Changes to a minibinder against a GYD domain-containing protein

The target was a GYD domain-containing protein from Rhodobacterales.

Target sequence: MAKYLVRAGYNDSGFKGMVSNPSDRGEAIKGITAALGITTECIYFSPSTAEAIMIVESDAEKNARLMMVVMSSGTFSGGSMVELIDTDSMLSAMQDSGKLLGTYKSTTG

Starting binder sequence: NEEIRIQIRFLRNEIREHRMVVDWDRAELAAGRLSEEEAAETRANIRTLEKFIESWRRQIEELERELAS

Predicted starting complex, target first:
């Protein structure tokens, strides 16, 4: 399981439908992600870009299924998933890279 | 009437999304590879999705009646 930023862009009819049918869009999306075994940390909508945006904990197979739902729905124009790493893990990676570069300095200068 | 048709299309797309996931979860149950706990959770998730589908079907029926009147 890893953390992902998910963006799903509505097409014109999907955005109009969402606005004109003001229901529990967040609850409907949470229903989908829960049923796929995805843990949803938060859900937001971006009206200016017509996107549903989420932070989730998932894996590659669950991600593929979610993208199949997005791409086949008729509501979305597309989506993306970007793997995230917390800042402590990123710091640790930078420190390890510095050690490696210091040891290997003869080729990178 | 155009507003009603937009709402019906949106609801049909919602139903399609949820039905796809229900079908995947049902196939997972039928495969018999889930633990008892996992299977119970999967059945609960299916029930949640089916509640949404049923609610949207009723809404479509109401909208279709308005369109016909």
């Amino acid at each position: 399981m890893a953390k992902y930023l998910v963006r799903a862009g509505y097409n014109d009819s999907g955005f109009k439908g969402m606005v004109s049918n003001p229901s529990d869009r967040g609850e409907a999306i949470k229903g989908i992600t829960a049923a796929l075994g995805i843990t949803t940390e938060c859900i937001y909508f971006s009206p200016s870009t017509a996107e549903a945006i989420m932070i989730v904990e998932s894996d590659a197979e669950k991600n593929a299924r979610l993208m199949m739902v997005v791409m086949s729905s008729g509501t979305f124009s597309g989506g993306s998933m970007v793997e995230l790493i917390d800042t402590d893990s990123m710091l640790s990676a930078m420190q390890d890279s510095g050690k490696l570069l210091g040891t290997y300095k003869s080729t990178t200068g | 009437n155009e507003e009603i048709r937009i709402q019906i299309r949106f609801l049909r797309n919602e139903i399609r999304e949820h039905r796809m996931v229900v079908d995947w979860d049902r196939a997972e149950l039928a495969a018999g590879r889930l633990s008892e706990e996992e299977a119970a959770e999967t059945r609960a998730n299916i029930r949640t999705l089916e509640k949404f589908i049923e609610s949207w079907r009723r809404q479509i029926e109401e909208l279709e009646r308005e369109l016909a009147s």

All structures and all shifts in binding described here were computed predictions, and none was checked by experiment.

The first mutant combined M20Y and F52Q, and it ranked worse than the starting design. Met20, on the binder's first helix, had rested against target Val69, while Phe52, on its second helix, had covered target Glu27 and Ala28. The mutant could not be placed reliably on the target. A bulkier ring at 20 or the loss of a nonpolar face at 52 could each have been responsible.

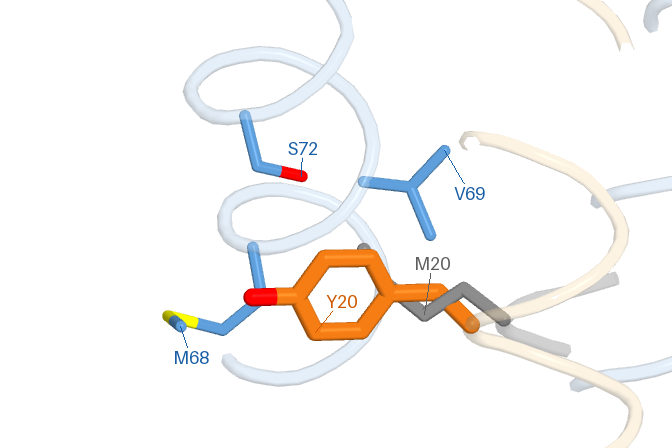
M20Y beside target Met68, Val69 and Ser72, with the old side chain in gray, the new one in orange and target residues in blue. Dashes in these pictures mark polar contacts in a single prediction; the text counts only contacts that most of the models share.

E14W with W24E, again made on the starting design, was predicted to bind more weakly. Binder Glu14 had formed a salt bridge with target Arg25, and binder Trp24 had lain across target Leu36, Arg65, Met68 and Val69. No dependable binding geometry emerged, plausibly because the pair both removed a charge pairing and brought an acid to a largely hydrophobic patch.

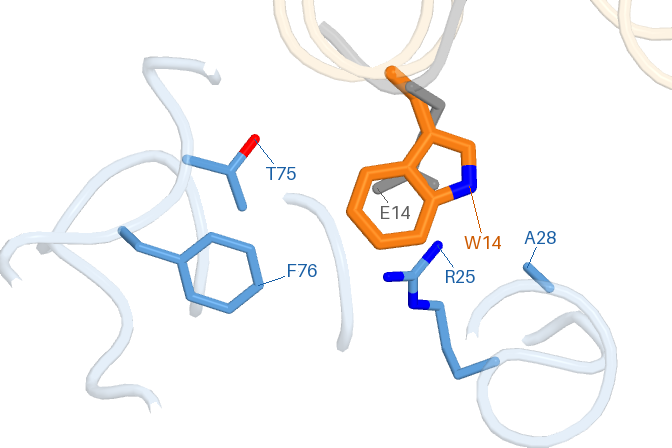
E14W, overlaid on the earlier design's pose, with target Arg25, Ala28, Thr75 and Phe76.

With H18F, the modelled interaction got stronger. Binder His18 had hydrogen-bonded to the backbone of target Ala28 and touched target Ile32. Phenylalanine gave up the hydrogen bond and packed against both residues, which suggests that this nonpolar stretch of target helix was better served by a hydrophobic ring than a polar one. This mutant became the current lead.

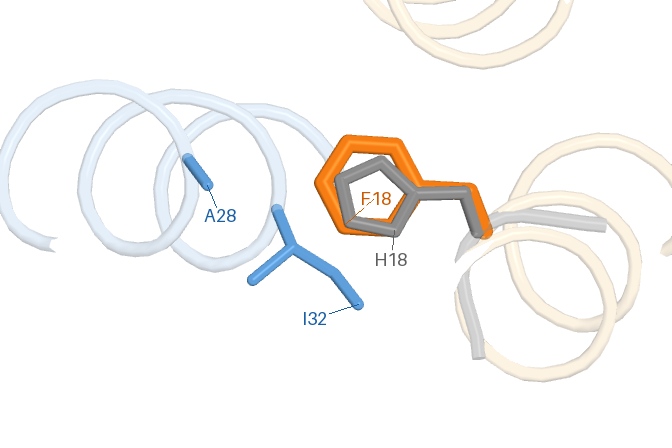
H18F with target Ala28 and Ile32.

F18A together with V21I ranked far worse than the current lead. Binder Phe18 had covered target Ala28 and Ile32, and binder Val21 had sat among target Ile32, Ala35 and Leu36. The mutant's placement was too uncertain to show new contacts. Alanine may have left a hollow where the ring had been, and isoleucine may have crowded a snug site, but the effects were not separated.

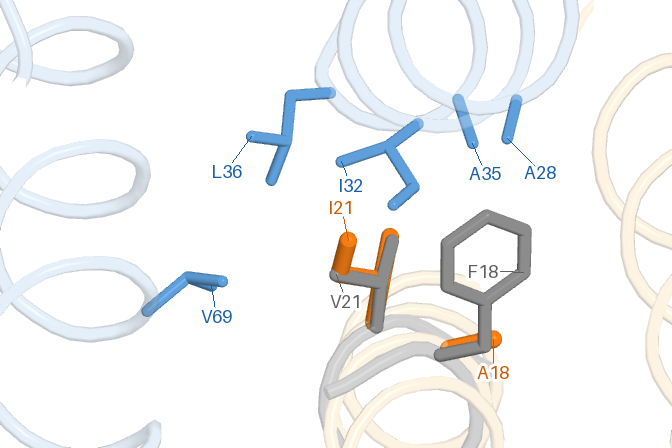
V21I and F18A with target Ala28, Ile32, Ala35, Leu36 and Val69.

The mutant carrying L11Y and N13M was inferior by the score. Binder Leu11 had leaned on target Asn21, and binder Asn13 had only grazed target Gly74 and Thr75, all three in loops. Larger side chains may have fitted these loops poorly, though without a trustworthy model of the complex the cause remained open.

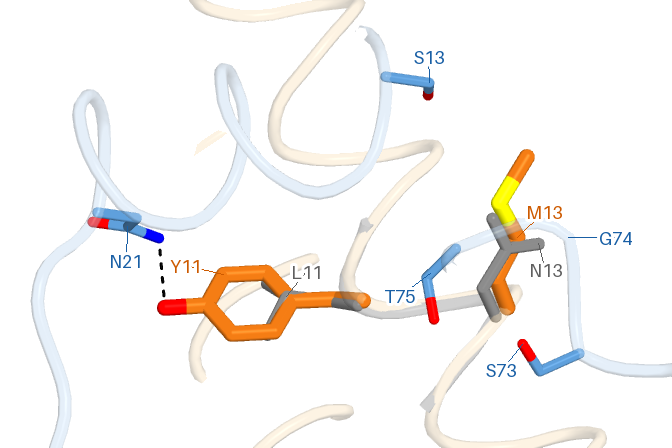
N13M and L11Y with target Ser13, Asn21, Ser73, Gly74 and Thr75.

R16Q was predicted to bind more tightly. Binder Arg16 had donated a hydrogen bond to the backbone of target Ser72, whereas the shorter, uncharged glutamine only brushed that residue. These contacts did not explain the gain. The change joined H18F in the current lead.

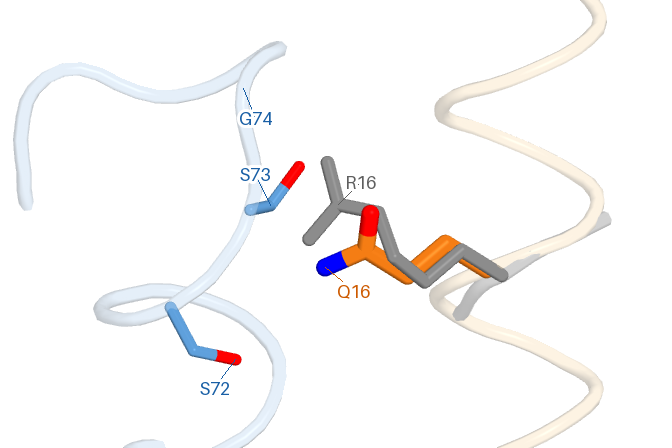
R16Q with target Ser72, Ser73 and Gly74.

Pairing W24F with E36R weakened the modelled interaction. At binder position 24, the smaller ring still met target Leu36 and Arg65 but no longer reached Met68 and Val69 as tryptophan had. Binder position 36 had no lasting contact as either glutamate or arginine. Lost hydrophobic coverage was the more visible explanation, although the charge reversal could also have mattered.

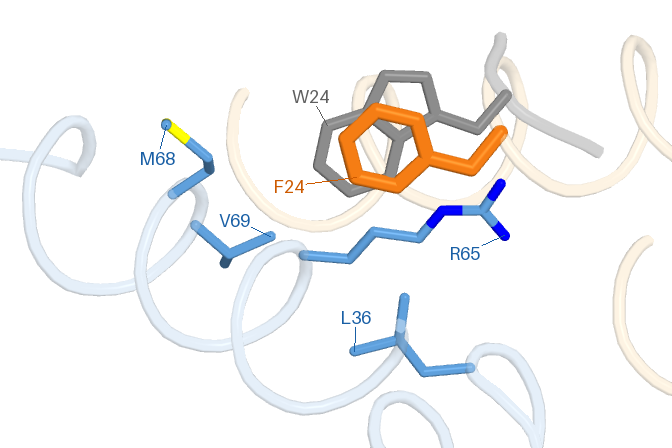
W24F with target Leu36, Arg65, Met68 and Val69.

R19E left the ranking essentially unchanged. Neither arginine nor glutamate at binder position 19 engaged the target consistently, which probably explains why even a reversed charge made so little difference. The change was not kept.

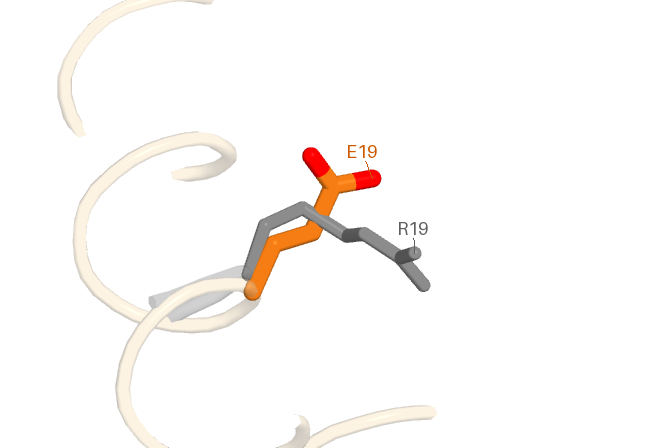
R19E, with no target residue near enough to be drawn.

W24F combined with D25N was predicted to bind worse. Binder Phe24 retained only target Arg65 from the patch that tryptophan had covered. Binder Asn25 formed a hydrogen bond to the backbone of target Ala35, which aspartate had scarcely reached, but that bond apparently did not make up for the lost packing.

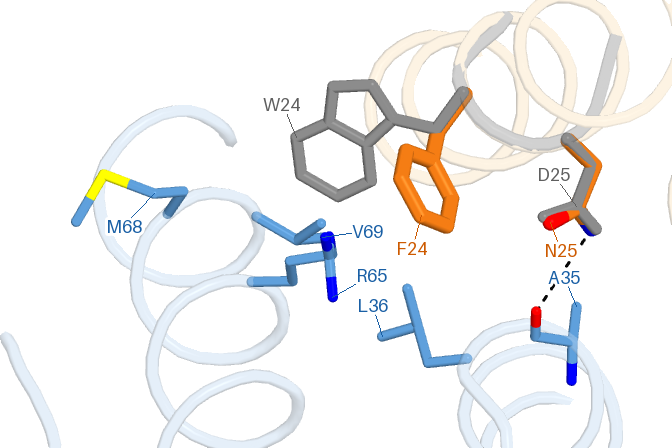
W24F and D25N with target Ala35, Leu36, Arg65, Met68 and Val69.

W24F combined with E28D was predicted to bind better. Binder Phe24 again touched only target Arg65, but binder Asp28 now formed a salt bridge with that arginine, where the longer Glu28 had found no stable partner. Binder Gln16 also gained a hydrogen bond to the backbone of target Ser72. Since the other W24F mutants had lost ground, the new polar contacts may have offset the smaller ring, though E28D was never tried alone. Both changes entered the current lead.

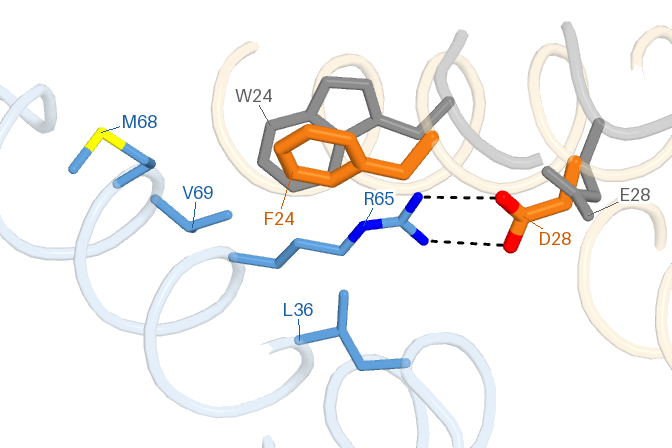
W24F and E28D with target Leu36, Arg65, Met68 and Val69.

The L49V mutant ranked worse. From the binder's second helix, Leu49 had packed against target Gly31 and Ala35, and valine only skimmed them. Such small target residues offer little side chain to meet, so the binder probably needed leucine's length to close the gap.

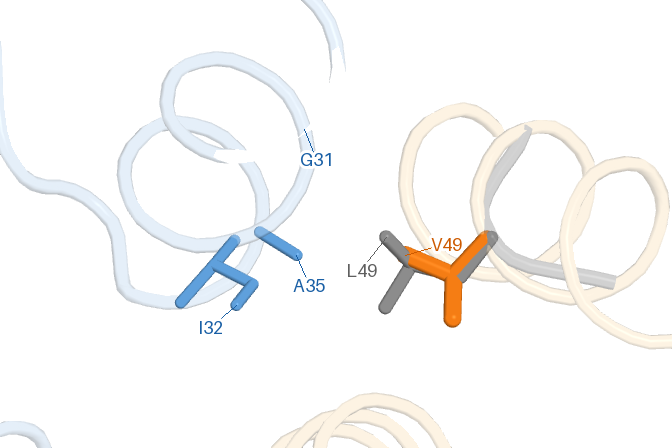
L49V with target Gly31, Ile32 and Ala35.

N13D came out about level with the current lead. Binder Asn13 had by then settled against target Gly74 with a hydrogen bond to target Thr75. Aspartate touched both without that bond, while binder Glu17 picked up a hydrogen bond to the same threonine. One bond may simply have replaced the other, and Asn13 was retained.

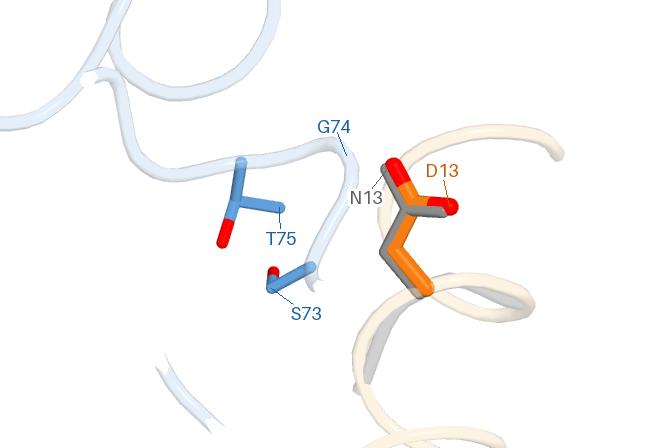
N13D with target Ser73, Gly74 and Thr75.

With N13E and E17F, the modelled interaction got weaker. Binder Glu13 hydrogen-bonded to the backbone of target Gly74 in place of Thr75. Binder Glu17 had touched target Val69 and hydrogen-bonded to target Ser73, whereas phenylalanine lay against target Ile32, Val69, Val70 and Phe76. Binder Val21, Phe24 and Leu49 gained packing too, but binder Gln16 lost its bond to the backbone of target Ser72, and binder Met20 left target Met68. The added hydrophobic contact seemingly did not repay the disturbed hydrogen bonds around this loop, though neither change could be blamed alone.

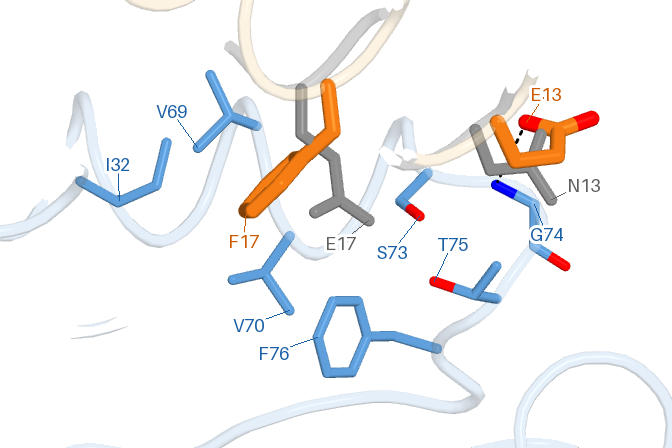
E17F and N13E with target Ile32, Val69, Val70 and Ser73 through Phe76.

R9Q with D25N was superior by the score. Binder Arg9 had just reached target Ser13, and glutamine made no persistent contact, while binder Asn25 touched target Ala35 more lightly than aspartate had. Elsewhere, binder Leu11 and Leu49 lost contact with target Asn21 and Gly31, respectively, and binder Asn45 lost its hydrogen bond to the backbone of target Ala34. Nothing in these contacts accounted for the improvement. Both changes were carried forward.

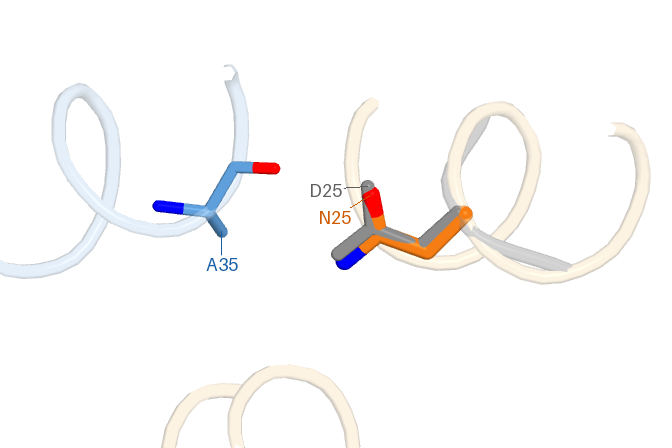
D25N with target Ala35.

N25Y was predicted to bind far more weakly. Binder Asn25 had made only glancing contact with target Ala35, and the tyrosine mutant had no credible bound arrangement. Because aspartate and asparagine had both been accommodated here, the position may have lacked room for a large ring.

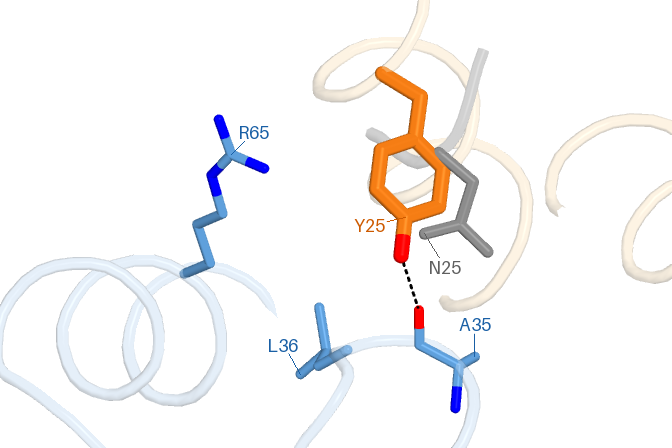
N25Y with target Ala35, Leu36 and Arg65.

The mutant with F24R and N25E ranked far worse. Binder Phe24 had rested on target Arg65, with binder Asn25 at the edge of target Ala35, and the new contacts could not be established. Arginine at 24 may have repelled target Arg65, and glutamate may have been too long for position 25.

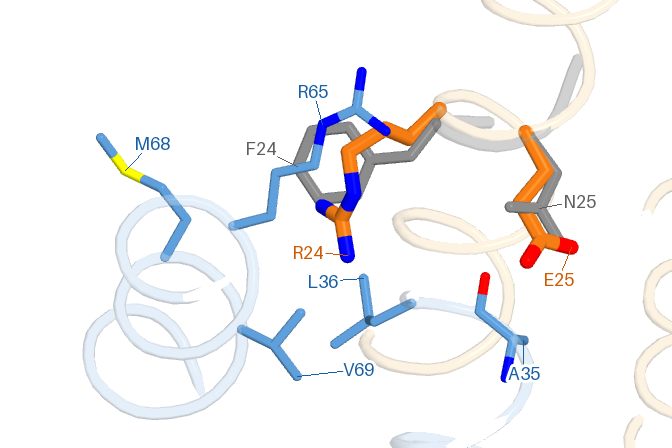
F24R and N25E, overlaid on the earlier design's pose, with target Ala35, Leu36, Arg65, Met68 and Val69.

D23G made no appreciable difference to predicted binding. Binder position 23 had no regular contact with the target before or after. Glycine tends to destabilize helices, but no such cost showed in the ranking. The current lead kept Asp23.

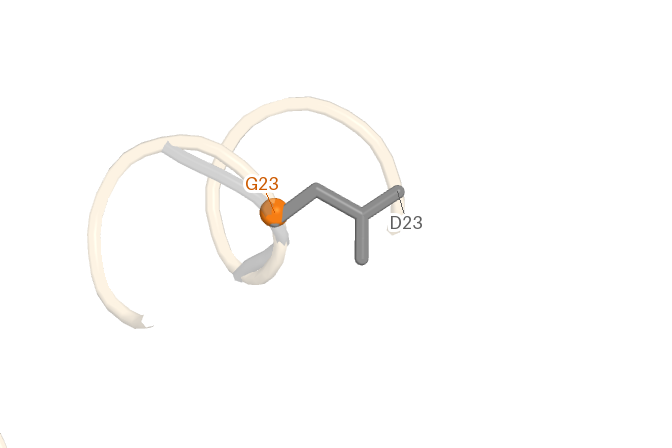
D23G, with no target residue close enough to show.

The best design overall came from the R9Q and D25N mutant, and it carried R9Q, R16Q, H18F, W24F, D25N and E28D. It ranked far better than the start, and its interface was predicted with confidence.

Final binder sequence: NEEIRIQIQFLRNEIQEFRMVVDFNRADLAAGRLSEEEAAETRANIRTLEKFIESWRRQIEELERELAS

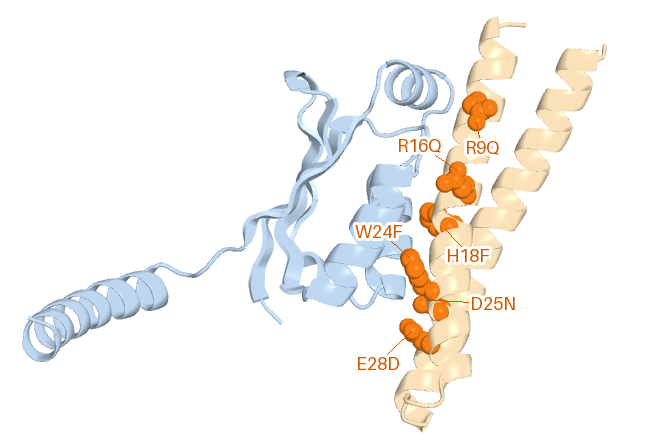
The whole final complex, with the target in pale blue, the binder in pale orange and side chains that differ from the start as orange spheres.

Taken together, the predictions favored a hydrophobic center on the binder's first helix: Phe18 against target Ala28 and Ile32, Val21 against target Ile32, Ala35 and Leu36, and Met20 against target Met68 and Val69. The second helix added Leu49 on target Ala35 and Phe52 on target Glu27 and Ala28. Of these, only the nonpolar ring at 18 and the longer side chain at 49 were supported by single changes.

Around that center, the favored designs offered polar partners. Binder Glu14 and Asp28 paired with target Arg25 and Arg65, respectively, and an aromatic ring at binder position 24 lay against the latter. Binder Asn13, Gln16 and Glu17 hydrogen-bonded to target Thr75, Ser72 and Ser73, in that order, with glutamine preferred over arginine at 16. The changes tried at binder positions 19 and 23 were neutral. The predictions argued against a bulky ring at 25 or a shorter side chain at 49 and, on the weaker evidence of paired changes, against alanine at 18, a charge at 24, or aromatic replacements for the glutamates at 14 and 17.